The target is a response regulator from Sulfuriflexus.

Target sequence: MADNGMKMEKILVVDDDDSFRSFLEELLSHKGYKVISAPNGTRGIELAGLELPDLIVLDVMMPDMSGGMTAHHLSENIATKDIPIIFLTSIISEEQEMMVDNKDGSYQFLAKPIRAERLLEEVKKALQGPSE

Starting nanobody, numbered sequentially along the chain: QVQLVESGGGLVQPGGSLRLSCAASGFTSDIFSMGWYRQAPGKQRELVARFLLWLVPDYADSVKGRFTISGDNAKNTVYLQMNSLKPEDTAVYYCNAILLPRGSGGEPEDYWGQGTQVTVSS

This is the structural model for those sequences.
């Protein structure tokens, strides 16, 4: 919980798995974040524009519109292009996620299956930046 | 019938530059990553640079600051600009693509080019 006068951080979760999406909502809400969720990329893009979240947690492998395509659409909109994104994917192992280098901090990758503590750590980093 | 067509290798003096390109065709699903691995004689193939989701570059430590990967999504092509080349960069460079599975139930598909030789020697 930030105590420097900042508002509660808002996180958008985009994942087509209803059970996993509910798990993420509960986990992140329990930690004090405001959470909104979408079941697909199209709705995710719409909610990102309407709610302007501080962070997006985005599944890569979704039917119809992948997380990669979703992120491309977000990057084309000036209102959402700077919102940091954490991608969730089974294509990269936990070992490989430590090797992925994103110097600007706009995009991070986390391996599935997701460990709660690892996700919470990366969410905190993405929202706080280098000011700690 | 995914095809990866590489070009741009060659012989260069230390400190020189080369630009590699790799164009993908024949795929029916989204590209997760495209990039380059290299293999020197007697060594294991190692990552050089890859471009994830057409958004995120990922570099091996040994090439950071000297190599730049970029992409042209419209042409399904990645480029590797290789500056300040050193003799230890000598290797066969292989284009690699990882494609997202078609539908929700498949596995990612991994494709390789035939390789292009880069030689850095005085």
């Amino acid at each position: 919980m930030a105590d420097n006068g900042m508002k509660m951080e808002k996180i958008l979760v985009v994942d087509d798995d209803d059970s996993f999406r509910s798990f993420l909502e509960e986990l992140l809400s329990h930690k004090g974040y405001k959470v909104i969720s979408a079941p697909n990329g199209t709705r995710g893009i719409e909610l990102a524009g309407l709610e302007l979240p501080d962070l997006i947690v985005l599944d890569v492998m979704m039917p119809d519109m992948s997380g990669g395509m979703t992120a491309h659409h977000l990057s084309e909109n000036i209102a959402t292009k700077d919102i940091p994104i954490i991608f969730l994917t089974s294509i990269i192992s936990e070992e490989q996620e430590m090797m992925v280098d994103n110097k600007d901090g706009s995009y991070q990758f986390l391996a599935k299956p997701i460990r709660a503590e690892r996700l919470l750590e990366e969410v905190k980093k993405a929202l706080q930046g280098p000011s700690e | 019938q995914v095809q990866l067509v590489e070009s741009g290798g060659g012989l260069v003096q230390p400190g020189g530059s080369l630009r590699l390109s790799c164009a993908a065709s024949g795929f029916t699903s989204d590209i997760f990553s495209m990039g380059w691995y290299r293999q020197a004689p007697g060594k294991q193939r190692e990552l050089v640079a890859r471009f994830l989701l057409w958004l995120v570059p990922d570099y091996a430590d040994s090439v950071k600051g000297r190599f730049t990967i970029s992409g042209d999504n419209a042409k399904n092509t990645v480029y590797l600009q290789m500056n300040s080349l050193k003799p230890e960069d000598t290797a066969v460079y292989y284009c690699n693509a990882i494609l997202l599975p078609r539908g929700s139930g498949g596995e990612p598909e991994d494709y390789w080019g035939q390789g292009t030789q880069v030689t850095v020697s005085s």

All structures and outcomes here are computed from models, so each statement about binding is a prediction rather than a measurement.

## Positions 32, 55 and 106

What happens when the binder's phenylalanine 32 goes to alanine, leucine 55 to isoleucine and glycine 106 to valine? The design is a far poorer predicted binder than the start, with no reliable placement on the target. Originally, Phe32 in CDR1 rests against the target's Val60, Ile91, Ile92 and Phe109, Leu55 in CDR2 meets its His72 and Tyr107, and Gly106 in CDR3 grazes its Met61. Losing a ring from that hydrophobic patch is plausibly costly, though the other replacements may contribute.

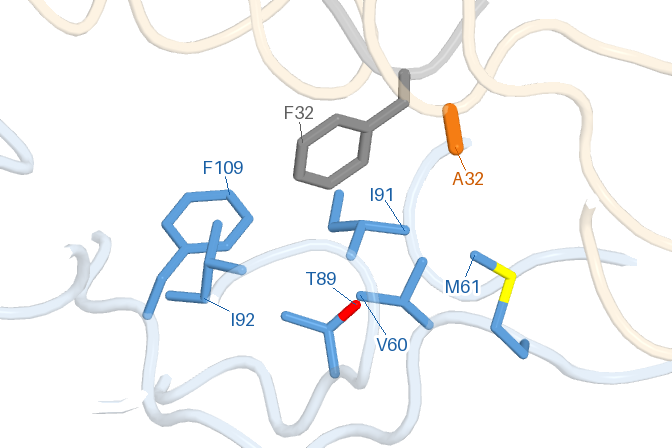
Phenylalanine 32 to alanine near the target's Val60, Ile91, Ile92 and Phe109, with the old side chain gray, the new one orange and target residues blue. Dashes in these pictures mark polar contacts in a single prediction; the text follows the consensus of the predictions, so the two can differ.

## Positions 52 and 56

How does the start fare with leucine 52 to isoleucine and valine 56 to alanine, both in CDR2? It becomes a poorer predicted binder. Ile52 keeps the target's Phe109 but trades its Val100 for Met98, while Ala56 keeps Tyr107 and loses Asn102 and Phe109. The binder's Asp30 also loses its hydrogen bond to target Ser66. Thinner contact along the target's strands may explain the decline.

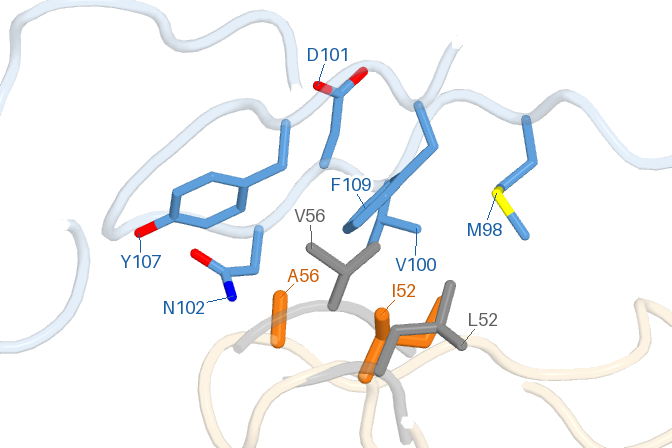
Leucine 52 to isoleucine and valine 56 to alanine beside the target's Met98, Val100, Tyr107 and Phe109.

## Positions 103 and 104

What do glycine 103 to arginine and serine 104 to lysine do in CDR3? Predicted binding stays about the same, and the start remains the running best. Neither original residue holds a steady contact. Arg103 now brushes the target's Met61, while Lys104 forms salt bridges with its Asp16 and Asp59 and a hydrogen bond to the Met61 backbone. The nearby positive charge of target Lys112 and the loss of the hydrogen bond to target Ser66 may offset these gains.

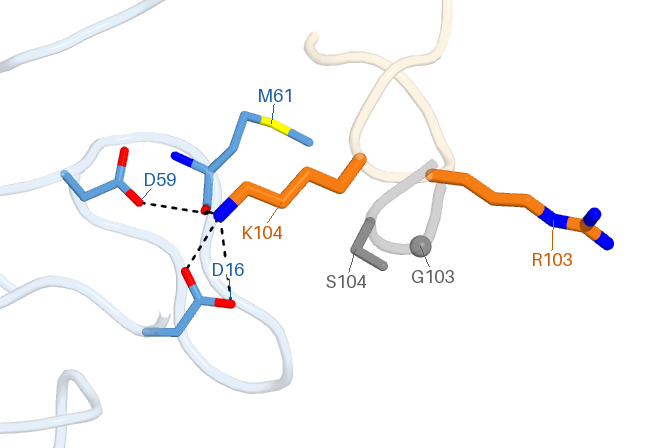
Glycine 103 to arginine and serine 104 to lysine near the target's Asp16, Asp59 and Met61.

## Positions 52 and 56 again

Suppose leucine 52 goes to tyrosine and valine 56 to alanine: what follows? A far poorer predicted binder results, and the model cannot place it with confidence. The earlier design with Ile52 and Ala56 suffers less, which points to the tyrosine. Its large, polar-tipped ring may not fit where leucine meets the target's Val100 and Phe109.

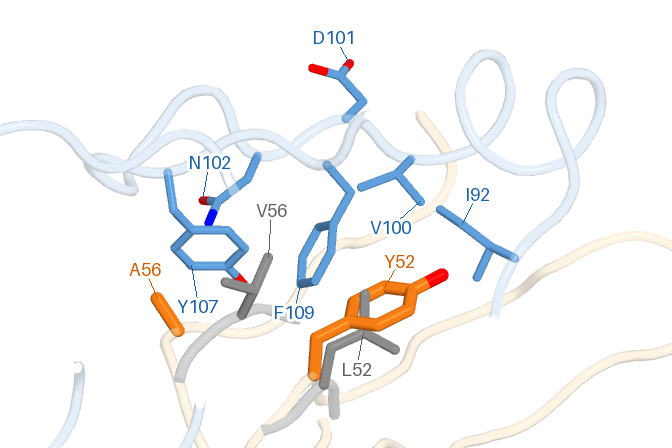
Leucine 52 to tyrosine and valine 56 to alanine near the target's Val100, Tyr107 and Phe109.

## Positions 53 and 55

What comes of leucine 53 to phenylalanine with leucine 55 to valine? This is a much poorer predicted binder, without a dependable pose. In the start, Leu53 nestles among the target's Val60, Gly68, Phe87 and Phe109, and its backbone hydrogen-bonds to target His72. A ring could crowd that space, and the shorter Val55 could fall short of target Tyr107, but the two effects cannot be separated.

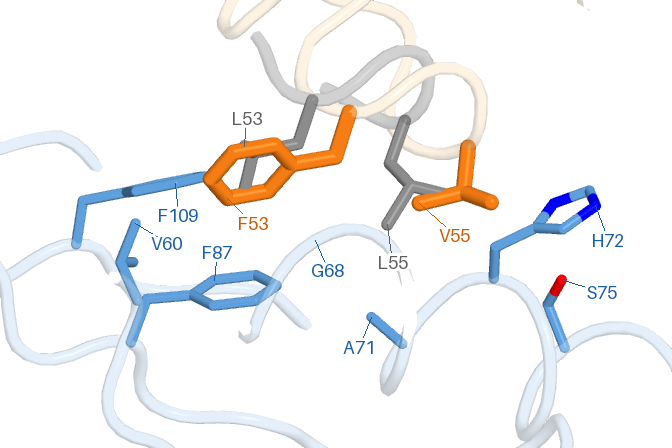
Leucine 53 to phenylalanine and leucine 55 to valine near the target's Gly68, His72, Phe87 and Phe109.

## Positions 30, 57 and 104

Where do aspartate 30 to glutamate, proline 57 to arginine and serine 104 to lysine lead? They give a better predicted binder, which becomes the running best. Glu30 preserves the hydrogen bond to target Ser66, and Arg57 has no steady contact where proline grazed target Asp101. Lys104 pairs with target Asp16, and the binder's Leu100 gains the target's Met61 and Ile91, although Phe32 loses its Val60. A salt bridge formed with the hydrogen bond intact is a plausible explanation, but no replacement earns credit alone.

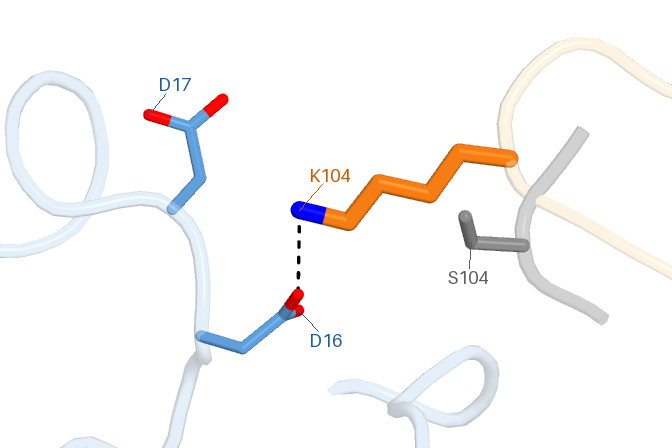
Serine 104 to lysine beside the target's Asp16 and Asp17.

## Positions 29 and 56

On this new background, what about serine 29 to asparagine and valine 56 to alanine? The design is a better predicted binder and takes over as the running best. Position 29 has no steady contact before or after. Ala56 keeps the target's Tyr107 and exchanges its Phe109 for Val100. Alanine also appears in poorer designs above, so its effect may depend on its neighbors, or Asn29 may help indirectly.

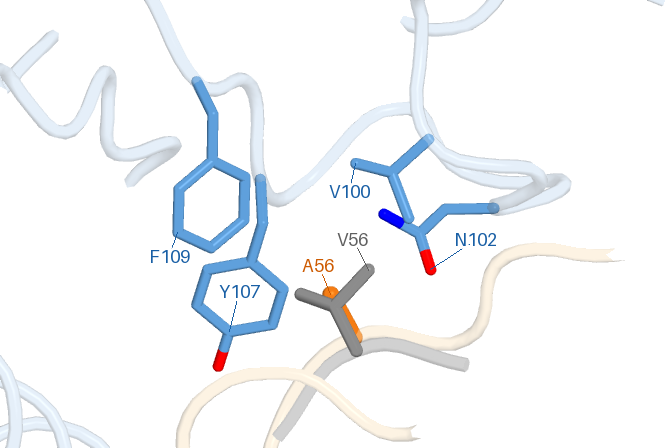
Valine 56 to alanine beside the target's Val100, Tyr107 and Phe109.

## Positions 52 and 110

Do leucine 52 to isoleucine and aspartate 110 to asparagine make a difference? Predicted binding is essentially unchanged, so neither is kept. Ile52 lies against the target's Phe109 as leucine does, and position 110 in CDR3 still lacks a steady contact. A salt bridge appears between the binder's Arg57 and target Asp104, without a net gain.

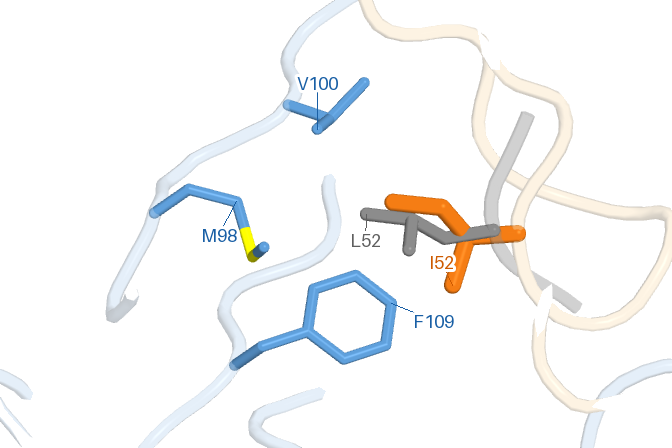
Leucine 52 to isoleucine near the target's Met98, Val100 and Phe109.

## Positions 54 and 56

How does CDR2 take tryptophan 54 to glutamate and alanine 56 to glutamine? The outcome is a far poorer predicted binder. Both residues at 54 only skim the target's His72, while Gln56 keeps its Tyr107 but moves from Val100 to Asn102. The binder's Phe32 loses target Phe109, and its Leu100 loses target Met61. Adding polar groups beside a hydrophobic surface may unsettle the wider fit.

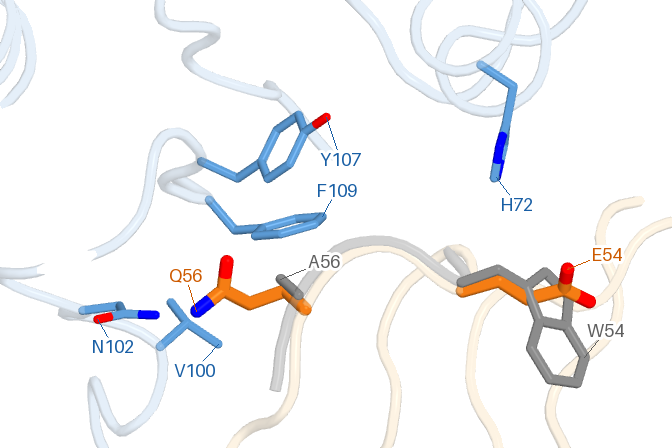
Tryptophan 54 to glutamate and alanine 56 to glutamine near the target's His72, Val100, Asn102 and Tyr107.

## Positions 52 and 102

What if leucine 52 to isoleucine comes with arginine 102 to glutamate? This is a better predicted binder, and both replacements enter the running best. Position 52 still touches the target's Phe109, and neither residue at 102 in CDR3 holds a steady contact, so the contacts do not explain the gain. Since Ile52 brings no improvement with its earlier partners, the charge reversal is the likelier cause, though it is never tested alone.

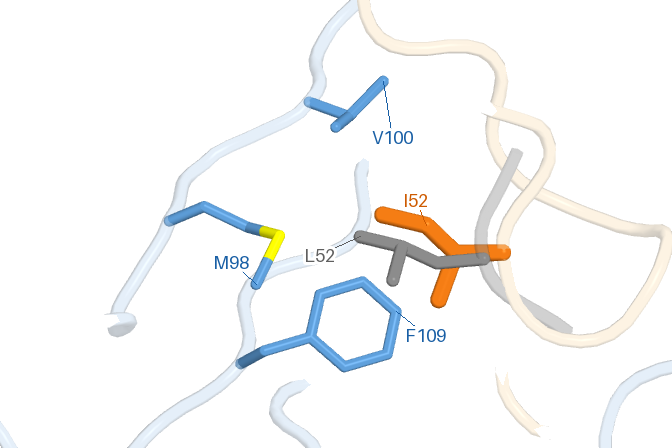
Leucine 52 to isoleucine beside the target's Met98, Val100 and Phe109.

## Positions 33, 98 and 110

What is the effect of serine 33 to threonine, isoleucine 98 to valine and aspartate 110 to asparagine? They make a poorer predicted binder. None of these positions steadily touches the target before or after, yet the binder's Phe32 loses target Phe109. Even conservative replacements may alter how the contacting loops are supported.

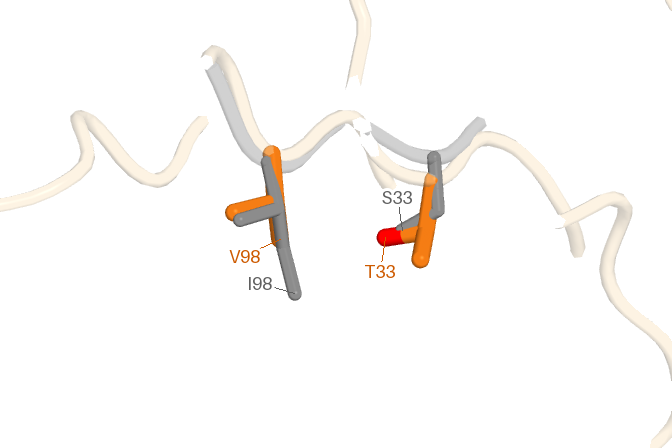
Serine 33 to threonine and isoleucine 98 to valine, with no target residue close enough to draw.

## Positions 57, 102 and 104

What happens on returning arginine 57 to proline, glutamate 102 to arginine and lysine 104 to serine? The design is a much poorer predicted binder. Ser104 has neither lysine's salt bridge to target Asp16 nor its contact with target Met61. Position 57 stays at the fringe, and 102 still has no steady partner. The lost lysine contacts are the most visible explanation, although all three reversals may count.

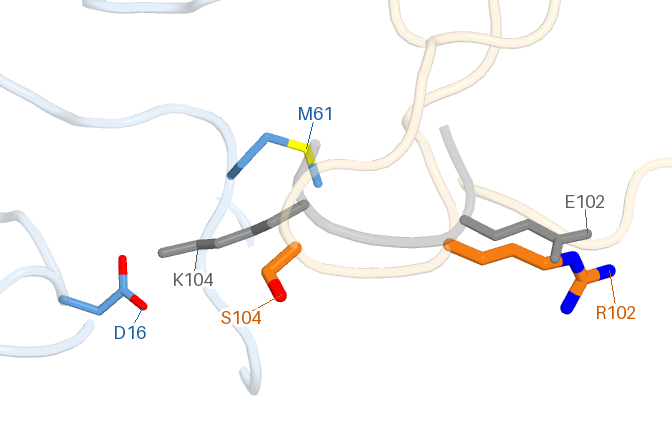
Lysine 104 to serine and glutamate 102 to arginine, shown with the target's Asp16 and Met61.

## Positions 57 and 102

How do arginine 57 to lysine and glutamate 102 to lysine compare with the running best? They yield a poorer predicted binder. Arg57 lightly touches the target's Val100, Asn102 and Asp104, whereas Lys57 only grazes its Asp101. Lys102 makes no steady contact. Such faint changes explain little, but the result fits a preference for negative over positive charge at binder position 102.

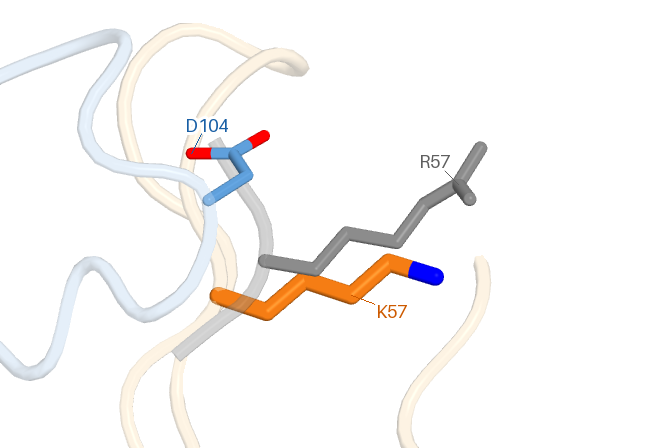
Arginine 57 to lysine near the target's Asp104.

## Positions 52, 57 and 101

What follows from isoleucine 52 to lysine, arginine 57 to glutamine and proline 101 to isoleucine? We get a far poorer predicted binder. Lys52 still reaches the target's Phe109 but brings a charge to a nonpolar patch, and Gln57 merely brushes its Asn102. Pro101 sits against the target's Met61 and Ile91, while Ile101 only skims Met61. The salt bridge from Lys104 to target Asp16 also disappears, perhaps because proline's rigid ring helps shape CDR3.

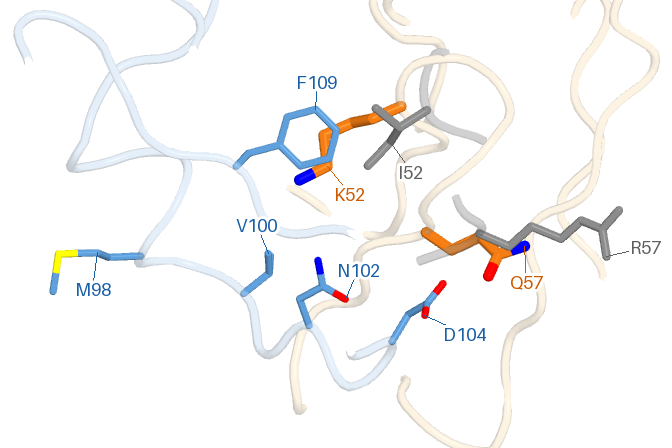
Isoleucine 52 to lysine and arginine 57 to glutamine near the target's Val100, Asn102, Asp104 and Phe109.

## Positions 53, 57 and 100

What about leucine 53 to tyrosine, arginine 57 to leucine and leucine 100 to phenylalanine? The design is a far poorer predicted binder, and its position on the target is uncertain. In the running best, Arg57 is peripheral, Leu53 fits against the target's Gly68, Phe87 and Phe109, and Leu100 against its Val60, Met61 and Ile91. Both designs with a ring at 53 lose a reliable pose, which suggests limited room, though each carries other replacements.

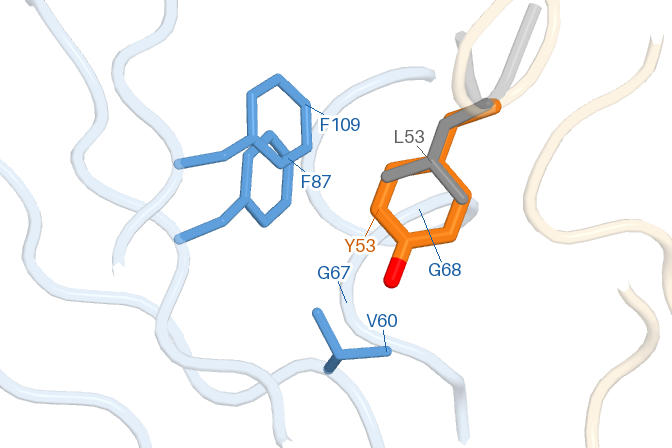
Leucine 53 to tyrosine among the target's Val60, Gly68, Phe87 and Phe109.

## Positions 32 and 55

How does the binder respond to phenylalanine 32 to leucine and leucine 55 to methionine? It is a much poorer predicted binder, and it shifts on the target. Leu32 makes only glancing contacts in place of the ring's hold on the target's Ile91, Ile92 and Phe109. Met55 keeps target Phe87 and Tyr107 and gains Phe109, but leaves the helix residues Ala71 and His72. New hydrogen bonds from the binder's Arg50 to target Gln96 and the Ile91 backbone do not compensate. Shape seems to matter as well as hydrophobicity.

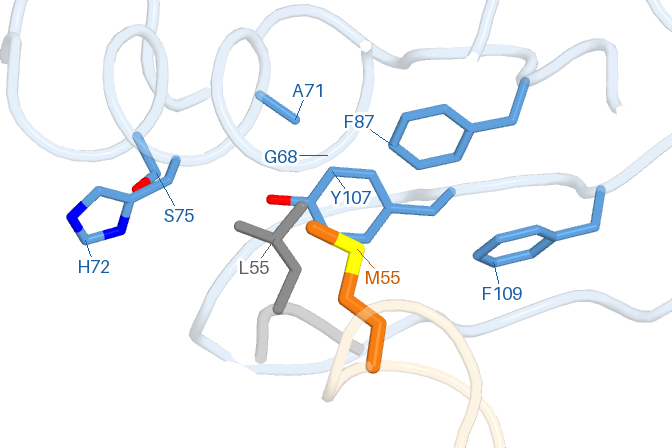
Leucine 55 to methionine near the target's Ala71, His72, Phe87, Tyr107 and Phe109.

## Positions 32 and 101

What do phenylalanine 32 to serine and proline 101 to arginine bring? A far poorer predicted binder emerges, again in a shifted pose. Ser32 retains only the target's Ile91, and Arg101 just grazes its Met61. The binder's Pro101, Leu100 and Pro108 contacts with target Ile91 are all gone. Polar side chains probably make poor partners for these hydrophobic target loops.

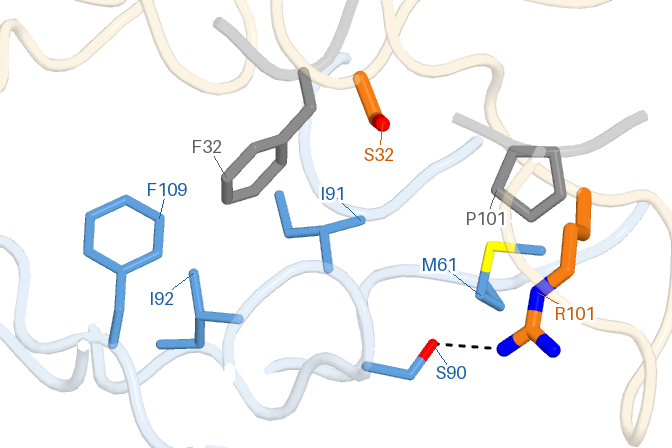
Phenylalanine 32 to serine and proline 101 to arginine near the target's Met61, Ile91, Ile92 and Phe109.

## What the target asks of a binder

The best design overall carries Asn29, Glu30, Ile52, Ala56, Arg57, Glu102 and Lys104. It is a far better predicted binder than the start, with a confidently modeled interface.

Its sequence is: QVQLVESGGGLVQPGGSLRLSCAASGFTNEIFSMGWYRQAPGKQRELVARFILWLARDYADSVKGRFTISGDNAKNTVYLQMNSLKPEDTAVYYCNAILLPEGKGGEPEDYWGQGTQVTVSS

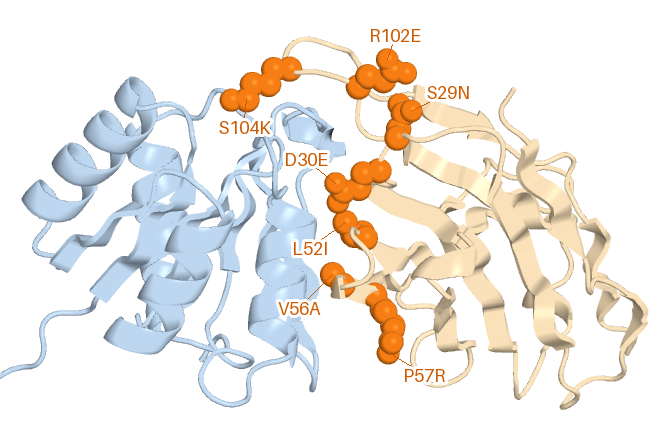
The whole final complex, with the target pale blue, the binder pale orange and side chains that differ from the start as orange spheres.

The predictions favor a closely fitted hydrophobic center. That means phenylalanine at binder position 32 against the target's Ile91, Ile92 and Phe109, with leucines at 53 and 55 between its helix and strands. Leucine or isoleucine suits 52, and a small nonpolar residue suits 56. In CDR3, Leu100, Pro101 and Pro108 cover the target's loops around Met61 and Ile91.

At the edges, the favored designs have an acidic residue at binder position 30 to hydrogen-bond with target Ser66, lysine at 104 to pair with target Asp16, and glutamate at 102 for reasons the contacts leave open.

Most of these preferences are inferred from replacements made together. With that caution, the predictions argue against shrinking Phe32, putting rings at 52 or 53, reshaping Leu55, replacing Pro101, or bringing polar and charged side chains into the hydrophobic center.